# Designing a minibinder for holo-[acyl-carrier-protein] synthase

Holo-[acyl-carrier-protein] synthase, the target: MIVGIGTDVCDVRRIRETWARRGERFAERVLGPSELRVFHARRARVEARGLSYLATRFSAKEAFSKAIGLGMHMPMAWRACEILNLPGGQPVLRLHGALAAWFDARGLVGHVSVSDETDYATSFVVVETRDPALRDHGPSRPDPAPPDPA

Starting binder: SRYAGLSVEERIAIAERKARRVGPYMVSAFLSVMRAFKDDPEPAVYFFEKAMKRYRQSRAAAGLPVDDDQ

Predicted complex (target, then binder):
């Protein structure tokens, strides 16, 4: 059963402006450790692609915060919610710390989609409850895939 | 493409119907996406089509039922 959906549209030009003003401090505030590695690798190859990556993660975390109904209030935090890629590029959520505990205690599953094919980074997050008949499997469900292999 | 030869208006109608089959949260999300691109509906419907595909794929990977509207 769906318990929330969040969407967000983020102007990449605003992210570029904030990056120009704050630099690494901005990225480190928004991105978790695994995302920071991908951000730096992409930016080193093509700066615009690195900044688009930052914008998609900013947008996806806004969308996630809406989907769970907390906004950016504890246990929701920027770095506690990472959006990583599976092999093949599918985005997935990886939650950490108190946010992960909060999410798992409620039997929640999250689904994420992102796009940066325009000057806008867009994101779509669906949060639903697991089937109560699967309760005995909930705590043992595998974590999201490891960091982006792309 | 599964949407080859369809107008943007036809794709919007299909996407809205698919959202309605999922439930009221998905209908609200669809309308939010369409509103976010108010002057250019084609990228909005394209993004929603991709989002629905990713949602279904992610549900399948999590072992959840996938209900496909025929």
């Amino acid at each position: 059963m769906i318990v929330g959906i969040g969407t967000d549209v983020c102007d990449v030009r605003r992210i570029r402006e904030t990056w120009a003003r704050r630099g690494e401090r901005f990225a480190e505030r928004v991105l978790g450790p695994s995302e920071l590695r991908v951000f730096h690798a992409r930016r080193a190859r093509v700066e615009a692609r690195g900044l688009s990556y930052l914008a998609t993660r900013f947008s996806a975390k806004e969308a996630f915060s809406k989907a769970i109904g907390l906004g950016m209030h504890m246990p929701m935090a920027w770095r506690a919610c990472e959006i990583l890629n599976l092999p093949g590029g599918q985005p997935v959520l990886r939650l950490h710390g108190a946010l992960a505990a909060w999410f798992d205690a409620r039997g929640l599953v999250g689904h994420v989609s992102v796009s940066d094919e325009t000057d806008y980074a867009t994101s779509f997050v669906v949060v639903e409850t697991r089937d109560p008949a699967l309760r005995d499997h909930g705590p043992s469900r595998p974590d999201p895939a490891p960091p982006d292999p792309a | 493409s599964r949407y080859a030869g369809l107008s943007v208006e036809e794709r919007i109608a299909i996407a809205e119907r698919k959202a309605r089959r999922v439930g009221p949260y998905m209908v609200s999300a669809f309308l939010s996406v369409m509103r976010a691109f108010k002057d250019d509906p084609e990228p909005a419907v394209y993004f929603f089509e991709k989002a629905m595909k990713r949602y279904r794929q992610s549900r399948a990977a999590a072992g959840l039922p996938v209900d496909d509207d025929q």

All structures and binding effects described here are computed, not measured.

## Design 1: S32Y/K50R

The binder's Ser32 grazes target Thr7, and its Lys50 forms a salt bridge with Glu117. The short prediction for S32Y/K50R is weaker binding than the starting design. Tyr32 rests on Thr7 and Asp8, but Arg50 loses the bridge despite keeping the charge, which may explain the cost.

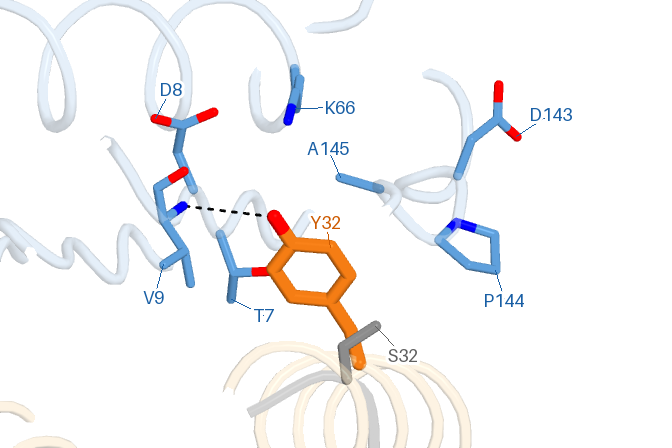
S32Y near target Thr7 and Asp8, with the old side chain gray, the new one orange and target residues blue. Only one of the repeated predictions is pictured each time, with dashes for its possible hydrogen bonds; a bond that most other predictions lack is treated as absent in the text.

## Design 2: Y55E/R59I

On the binder's third helix, Tyr55 lies against target His111 and Val126, while Arg59 touches His111 and pairs with Glu128. The mutant should bind far less avidly than the starting design. No reliable pose emerges, plausibly because an aromatic contact and a salt bridge disappear together.

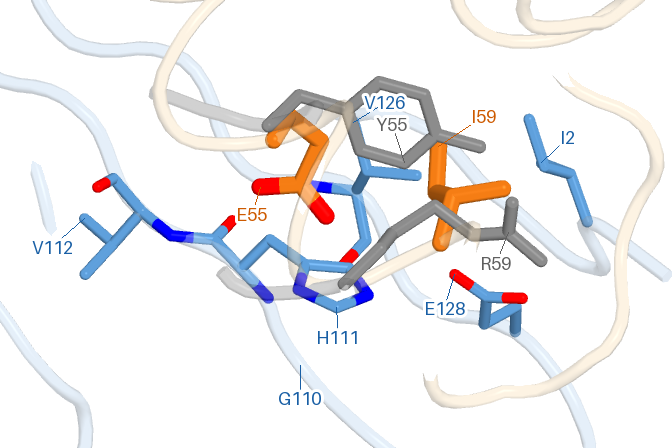
Y55E/R59I overlaid on the earlier pose, near target His111, Val126 and Glu128.

## Design 3: P43A/A62N

Binder Pro43 has no lasting target contact, and Ala62 just reaches target Val109. P43A/A62N yields a binder predicted to grip more firmly, and both changes are kept. Asn62 leans on Val109 and hydrogen-bonds to Arg130, although binder Val33 and Ala36 lose contact with Thr7 and Val9. The new bonds may explain the gain, but Ala43 could also help by steadying the helix.

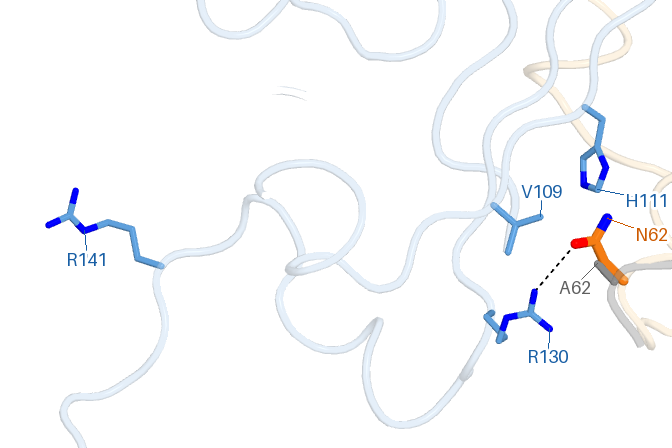
A62N near target Val109 and Arg130.

## Design 4: A51V

Binder Ala51 sits against target Phe124. A51V is probably a much worse binder than the best design so far, by prediction. The model finds no dependable placement, suggesting that there is no room here for a branched side chain.

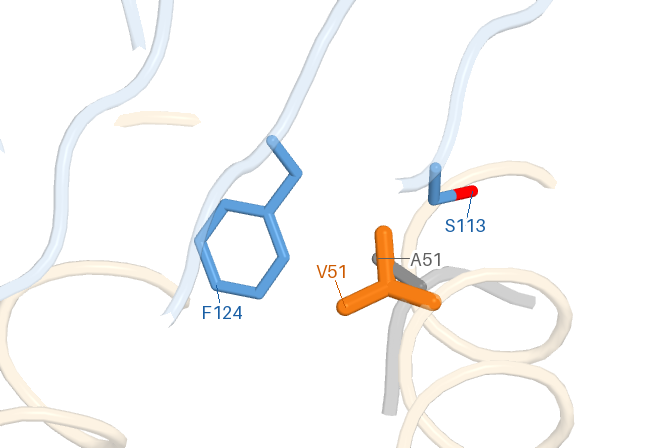
A51V near target Ser113 and Phe124.

## Design 5: R54Y/R59M

Binder Arg54 lies along target Gln90, Pro91 and Ser113, and Arg59 bridges to Glu128. In brief, much weaker binding is expected. The pose becomes uncertain. Methionine cannot form a salt bridge, and a rigid ring may fit poorly at 54, but the effects cannot be separated.

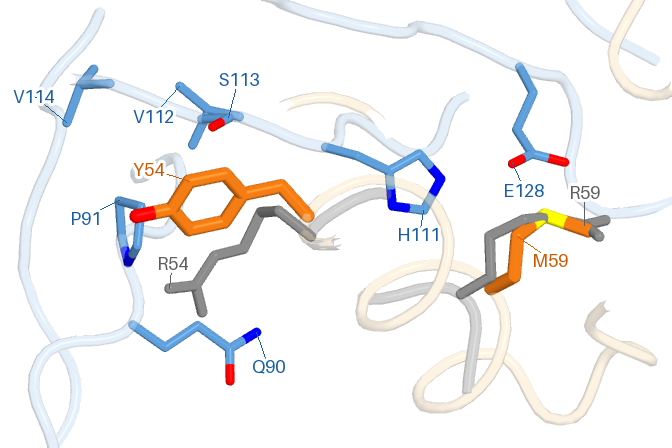
R54Y/R59M overlaid on the earlier pose, near target Gln90, Pro91, Ser113 and Glu128.

## Design 6: S58V

Binder Ser58 touches target His111 and hydrogen-bonds to it. The S58V mutant should bind far less avidly than the best design so far. It has no convincing pose. Valine removes the hydroxyl and adds bulk, and either could disrupt this close polar contact.

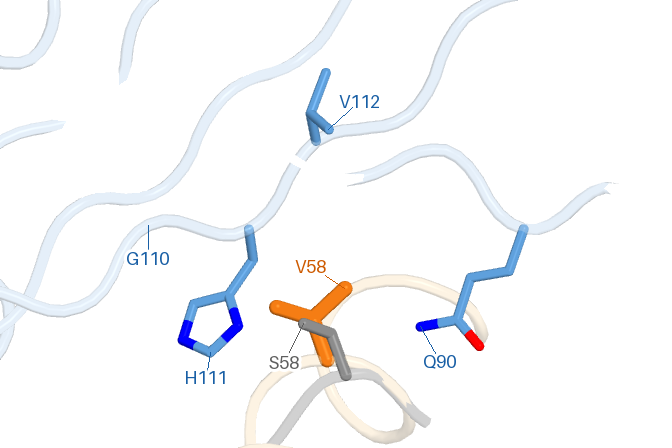
S58V overlaid on the earlier pose, near target His111.

## Design 7: Y55K/S58T

Binder Tyr55 and Ser58 both meet target His111, with Tyr55 also covering Val126. These changes yield a far looser predicted grip. Again no pose is trustworthy. Threonine retains a hydroxyl, so its extra methyl or the loss of the tyrosine ring may be responsible.

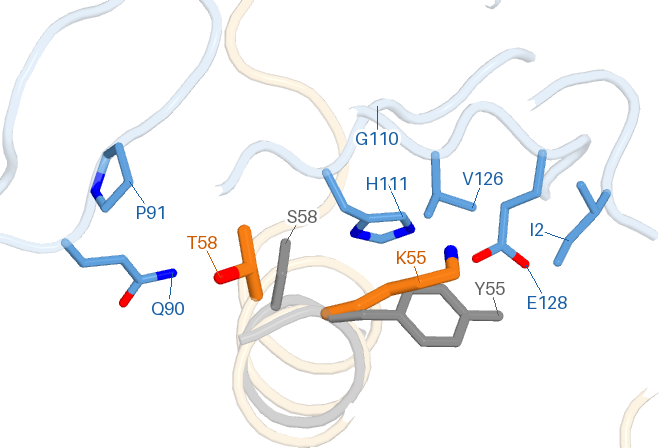
Y55K/S58T overlaid on the earlier pose, near target His111 and Val126.

## Design 8: F37N/Y55F/N62F

Binder Phe37 touches target Thr122, Tyr55 covers His111 and Val126, and Asn62 bonds to Arg130. The model rates this a much worse binder. Phe55 preserves the ring contacts, but Asn37 only brushes Val9, and Phe62 lies on Val109 and His111 without bonding to Arg130. The latter two changes are the likelier causes.

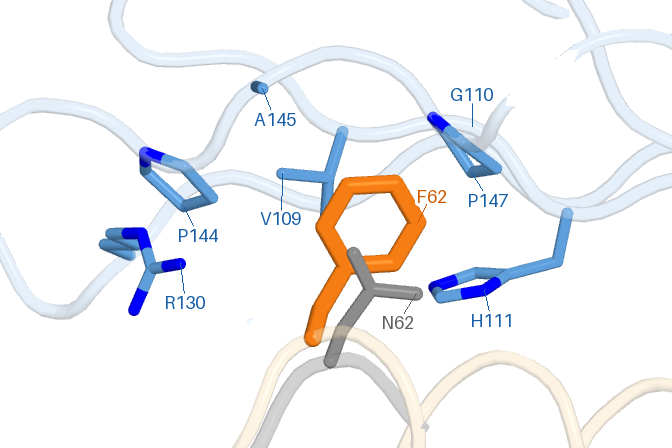
N62F near target Val109, His111 and Arg130.

## Design 9: A29E/F47V/K50L

Binder Ala29 contacts target Ile5 and Phe124, Phe47 spans Ser115 and Thr122 through Phe124, and Lys50 pairs with Glu117. The short forecast is much weaker binding. Glu29 gains a hydrogen bond to Thr7, but Val47 reaches only Thr122 and Leu50 cannot pair with Glu117. Lost packing and a charge beside nonpolar residues probably outweigh the new bond.

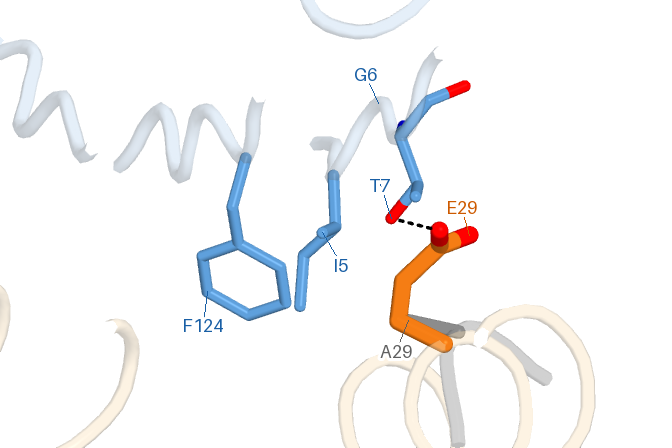
A29E near target Ile5, Thr7 and Phe124.

## Design 10: F47Y/R59Q/L64I

Binder Phe47 covers the strands around target Thr122, Arg59 pairs with Glu128, and loop residue Leu64 skims His111, Glu128 and Arg130. The mutant should bind far less avidly. The pose shifts: Tyr47 hardly meets the target, Gln59 offers Glu128 only a hydrogen bond, and Ile64 touches Val109 and Glu128. The added hydroxyl at 47 may not fit.

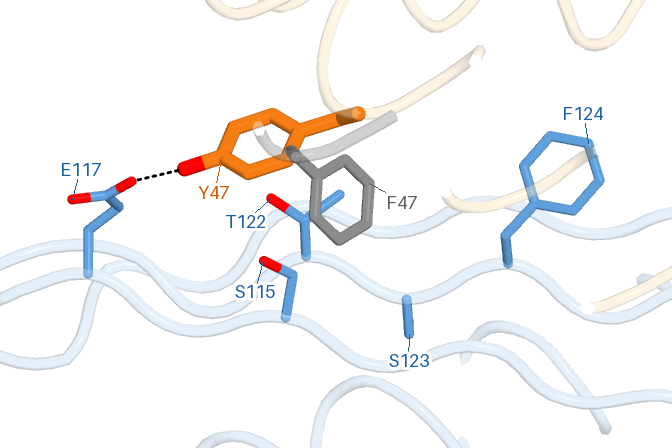
F47Y near target Ser115, Thr122 and Phe124.

## Design 11: Y55W/L64Y

Binder Tyr55 rests on target His111 and Val126, while Leu64 makes only glancing contacts. Y55W/L64Y gives a binder expected to hold less firmly. Trp55 additionally reaches Ile2, and Tyr64 hydrogen-bonds to the Asp131 backbone. However, binder Arg59 leaves His111 and Asn62 leaves Val109, so the larger rings may displace useful neighbors.

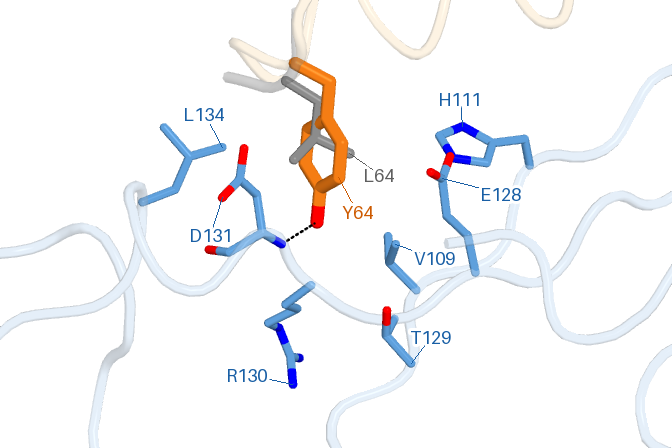
L64Y near target Val109, Asp131 and Leu134.

## Design 12: F47T

Binder Phe47 lies across target Ser115, Thr122, Ser123 and Phe124. F47T is predicted to make a poorer binder. Threonine scarcely reaches Thr122, so this isolated change suggests that the ring's broad coverage matters.

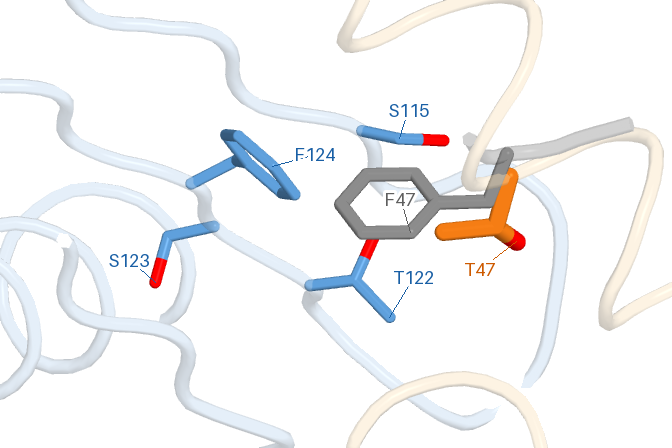
F47T near target Ser115, Thr122, Ser123 and Phe124.

## Design 13: S32Y/F37Q/K50L

Binder Ser32 grazes target Thr7, Phe37 touches Thr122, and Lys50 bridges to Glu117. Put briefly, predicted binding is far weaker. Tyr32 settles on Thr7 and Gln37 on Val9, while Leu50 only skims Ser113. These contacts apparently fail to compensate for the lost ones, including the salt bridge.

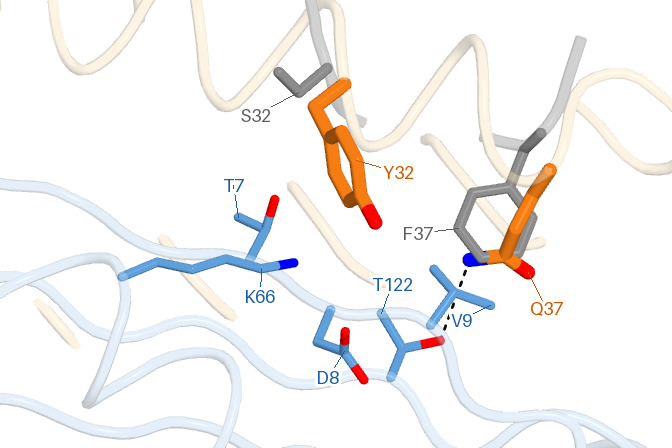
S32Y/F37Q near target Thr7, Val9 and Thr122.

## Design 14: M26I

On the binder's second helix, Met26 nestles against target Ile5 and Phe124. The M26I mutant should bind much less avidly. Isoleucine touches Ile2 instead, and binder Val33 also loses Phe124. Both side chains are hydrophobic, so methionine's length and flexibility probably make the difference.

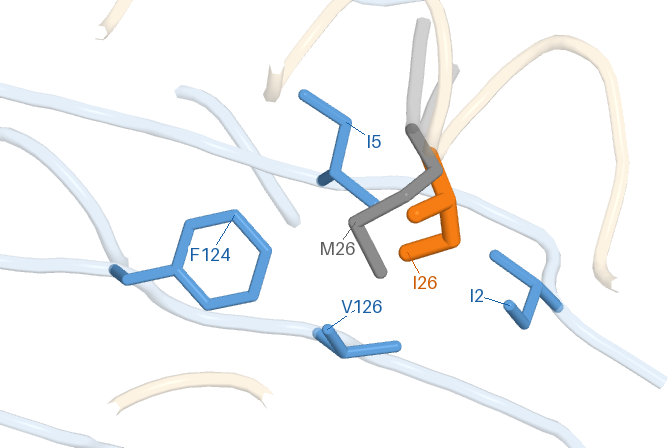
M26I near target Ile2, Ile5 and Phe124.

## Design 15: F37R/Y46R/R54D

Binder Phe37 touches target Thr122, Tyr46 brushes Glu117, and Arg54 lies along Gln90, Pro91 and Ser113. The changes yield a firmer predicted grip than the best design so far, and all are carried forward. Arg37 extends over Val9 and Tyr120, Arg46 forms a salt bridge with Glu117, and Asp54 hydrogen-bonds to Gln90 and Ser113. Better polar pairing is a plausible reason, though no single change can be credited.

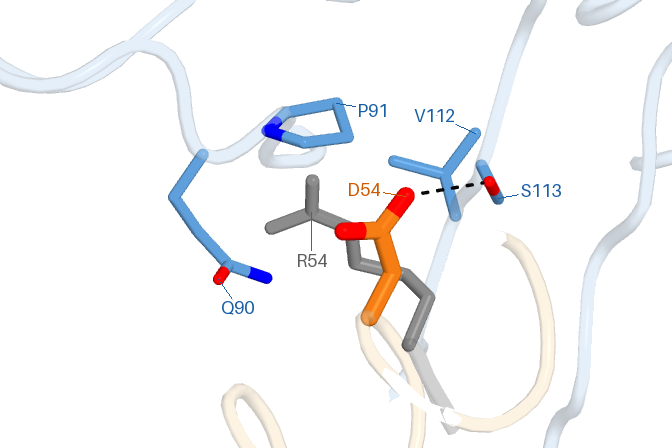
R54D near target Gln90, Pro91 and Ser113.

## Design 16: A29G

Binder Ala29 now rests on target Ile5. A29G is probably a better binder, according to the model, and the change is retained. Glycine itself makes little contact, but binder Ser32 now packs against Thr7 and Val33 regains Phe124. Removing the methyl may let the helix settle closer.

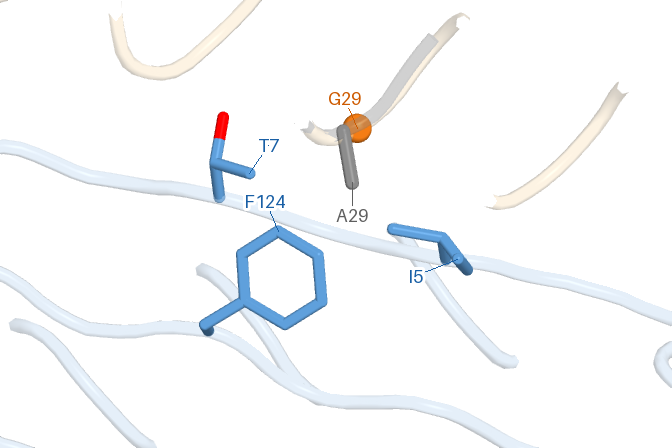
A29G near target Ile5, Thr7 and Phe124.

## Design 17: M26V/K50Y

Binder Met26 contacts target Ile5 and Phe124, and Lys50 now hydrogen-bonds to Ser113 and the Val114 backbone. The prediction, in short, is weaker binding. Val26 and Tyr50 only graze Ile2 and Ser113, respectively, and binder Asp40 approaches the like-charged Glu117. Lost packing, lost bonds and repulsion could all contribute.

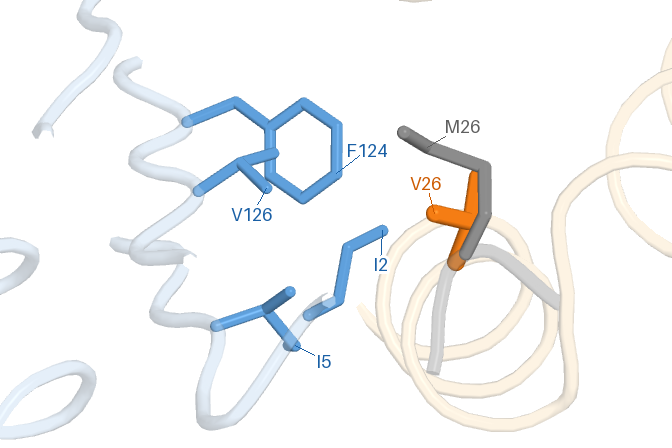
M26V near target Ile2, Ile5 and Phe124.

## Design 18: F30I/D39V/L64Y

Binder Phe30 and Asp39 lightly touch target Phe124 and Tyr120, respectively, while Leu64 rests on Glu128. The mutant should bind far less avidly. Val39 packs against Tyr120 and Tyr64 bonds to the Thr129 backbone, but Ile30 makes no lasting contact. Binder Tyr25 loses its hold on Val3 and Gly4, a possible cause that the local contacts do not explain.

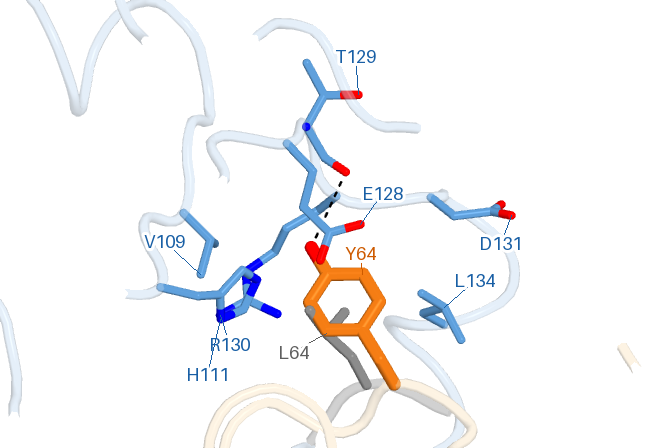
L64Y near target Glu128, Thr129, Arg130 and Leu134.

## Design 19: Y25P/R37A/R46Y

Binder Tyr25 lies along target Ile2 through Ile5 and bonds to the Val3 backbone, Arg37 covers Val9 and Tyr120, and Arg46 pairs with Glu117. The changes give a much looser modelled grip. The binder moves, placing Pro25 against Ser115 and Thr122, with Ala37 barely engaged and Tyr46 free. Removing these anchors together probably unseats it.

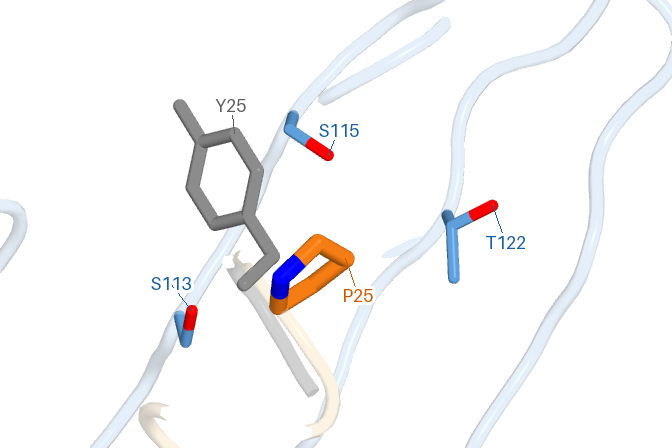
Y25P with the old binder overlaid on the new pose, near target Ser115 and Thr122.

## What the target wants

Design 16 is the best overall. It carries A29G/F37R/P43A/Y46R/R54D/A62N and is predicted to bind far better than the start, with a confidently modelled interface.

Final binder: SRYAGLSVEERIAIAERKARRVGPYMVSGFLSVMRARKDDPEAAVRFFEKAMKDYRQSRAANGLPVDDDQ

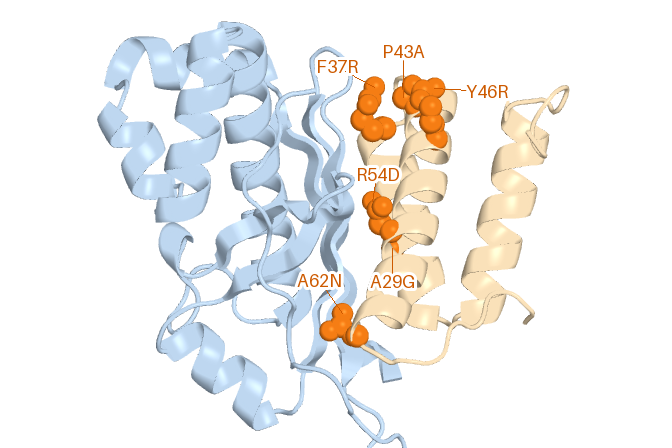
The final complex, with the target pale blue, the binder pale orange and changed side chains as orange spheres.

The predictions favor two helices fitted closely against the target's strands. Around target Ile5 and Phe124, they prefer flexible methionine at binder position 26, phenylalanine at 47, glycine at 29 and alanine at 51. Binder Tyr25, Val33 and Phe48 extend this packing, and aromatic Tyr55 covers target His111 and Val126.

Around that core, the predictions favor matched polar groups, though most were tested only in combination. Binder Arg46 and Arg59 pair with target Glu117 and Glu128, and Arg37 lies over Val9 and Tyr120. Binder Lys50 and Asp54 bond to target Ser113, Ser58 to His111, and Asn62 to Arg130.

They disfavor β-branched side chains at 26, 47, 51 and 58, and large rings added at the edges at the expense of existing contacts.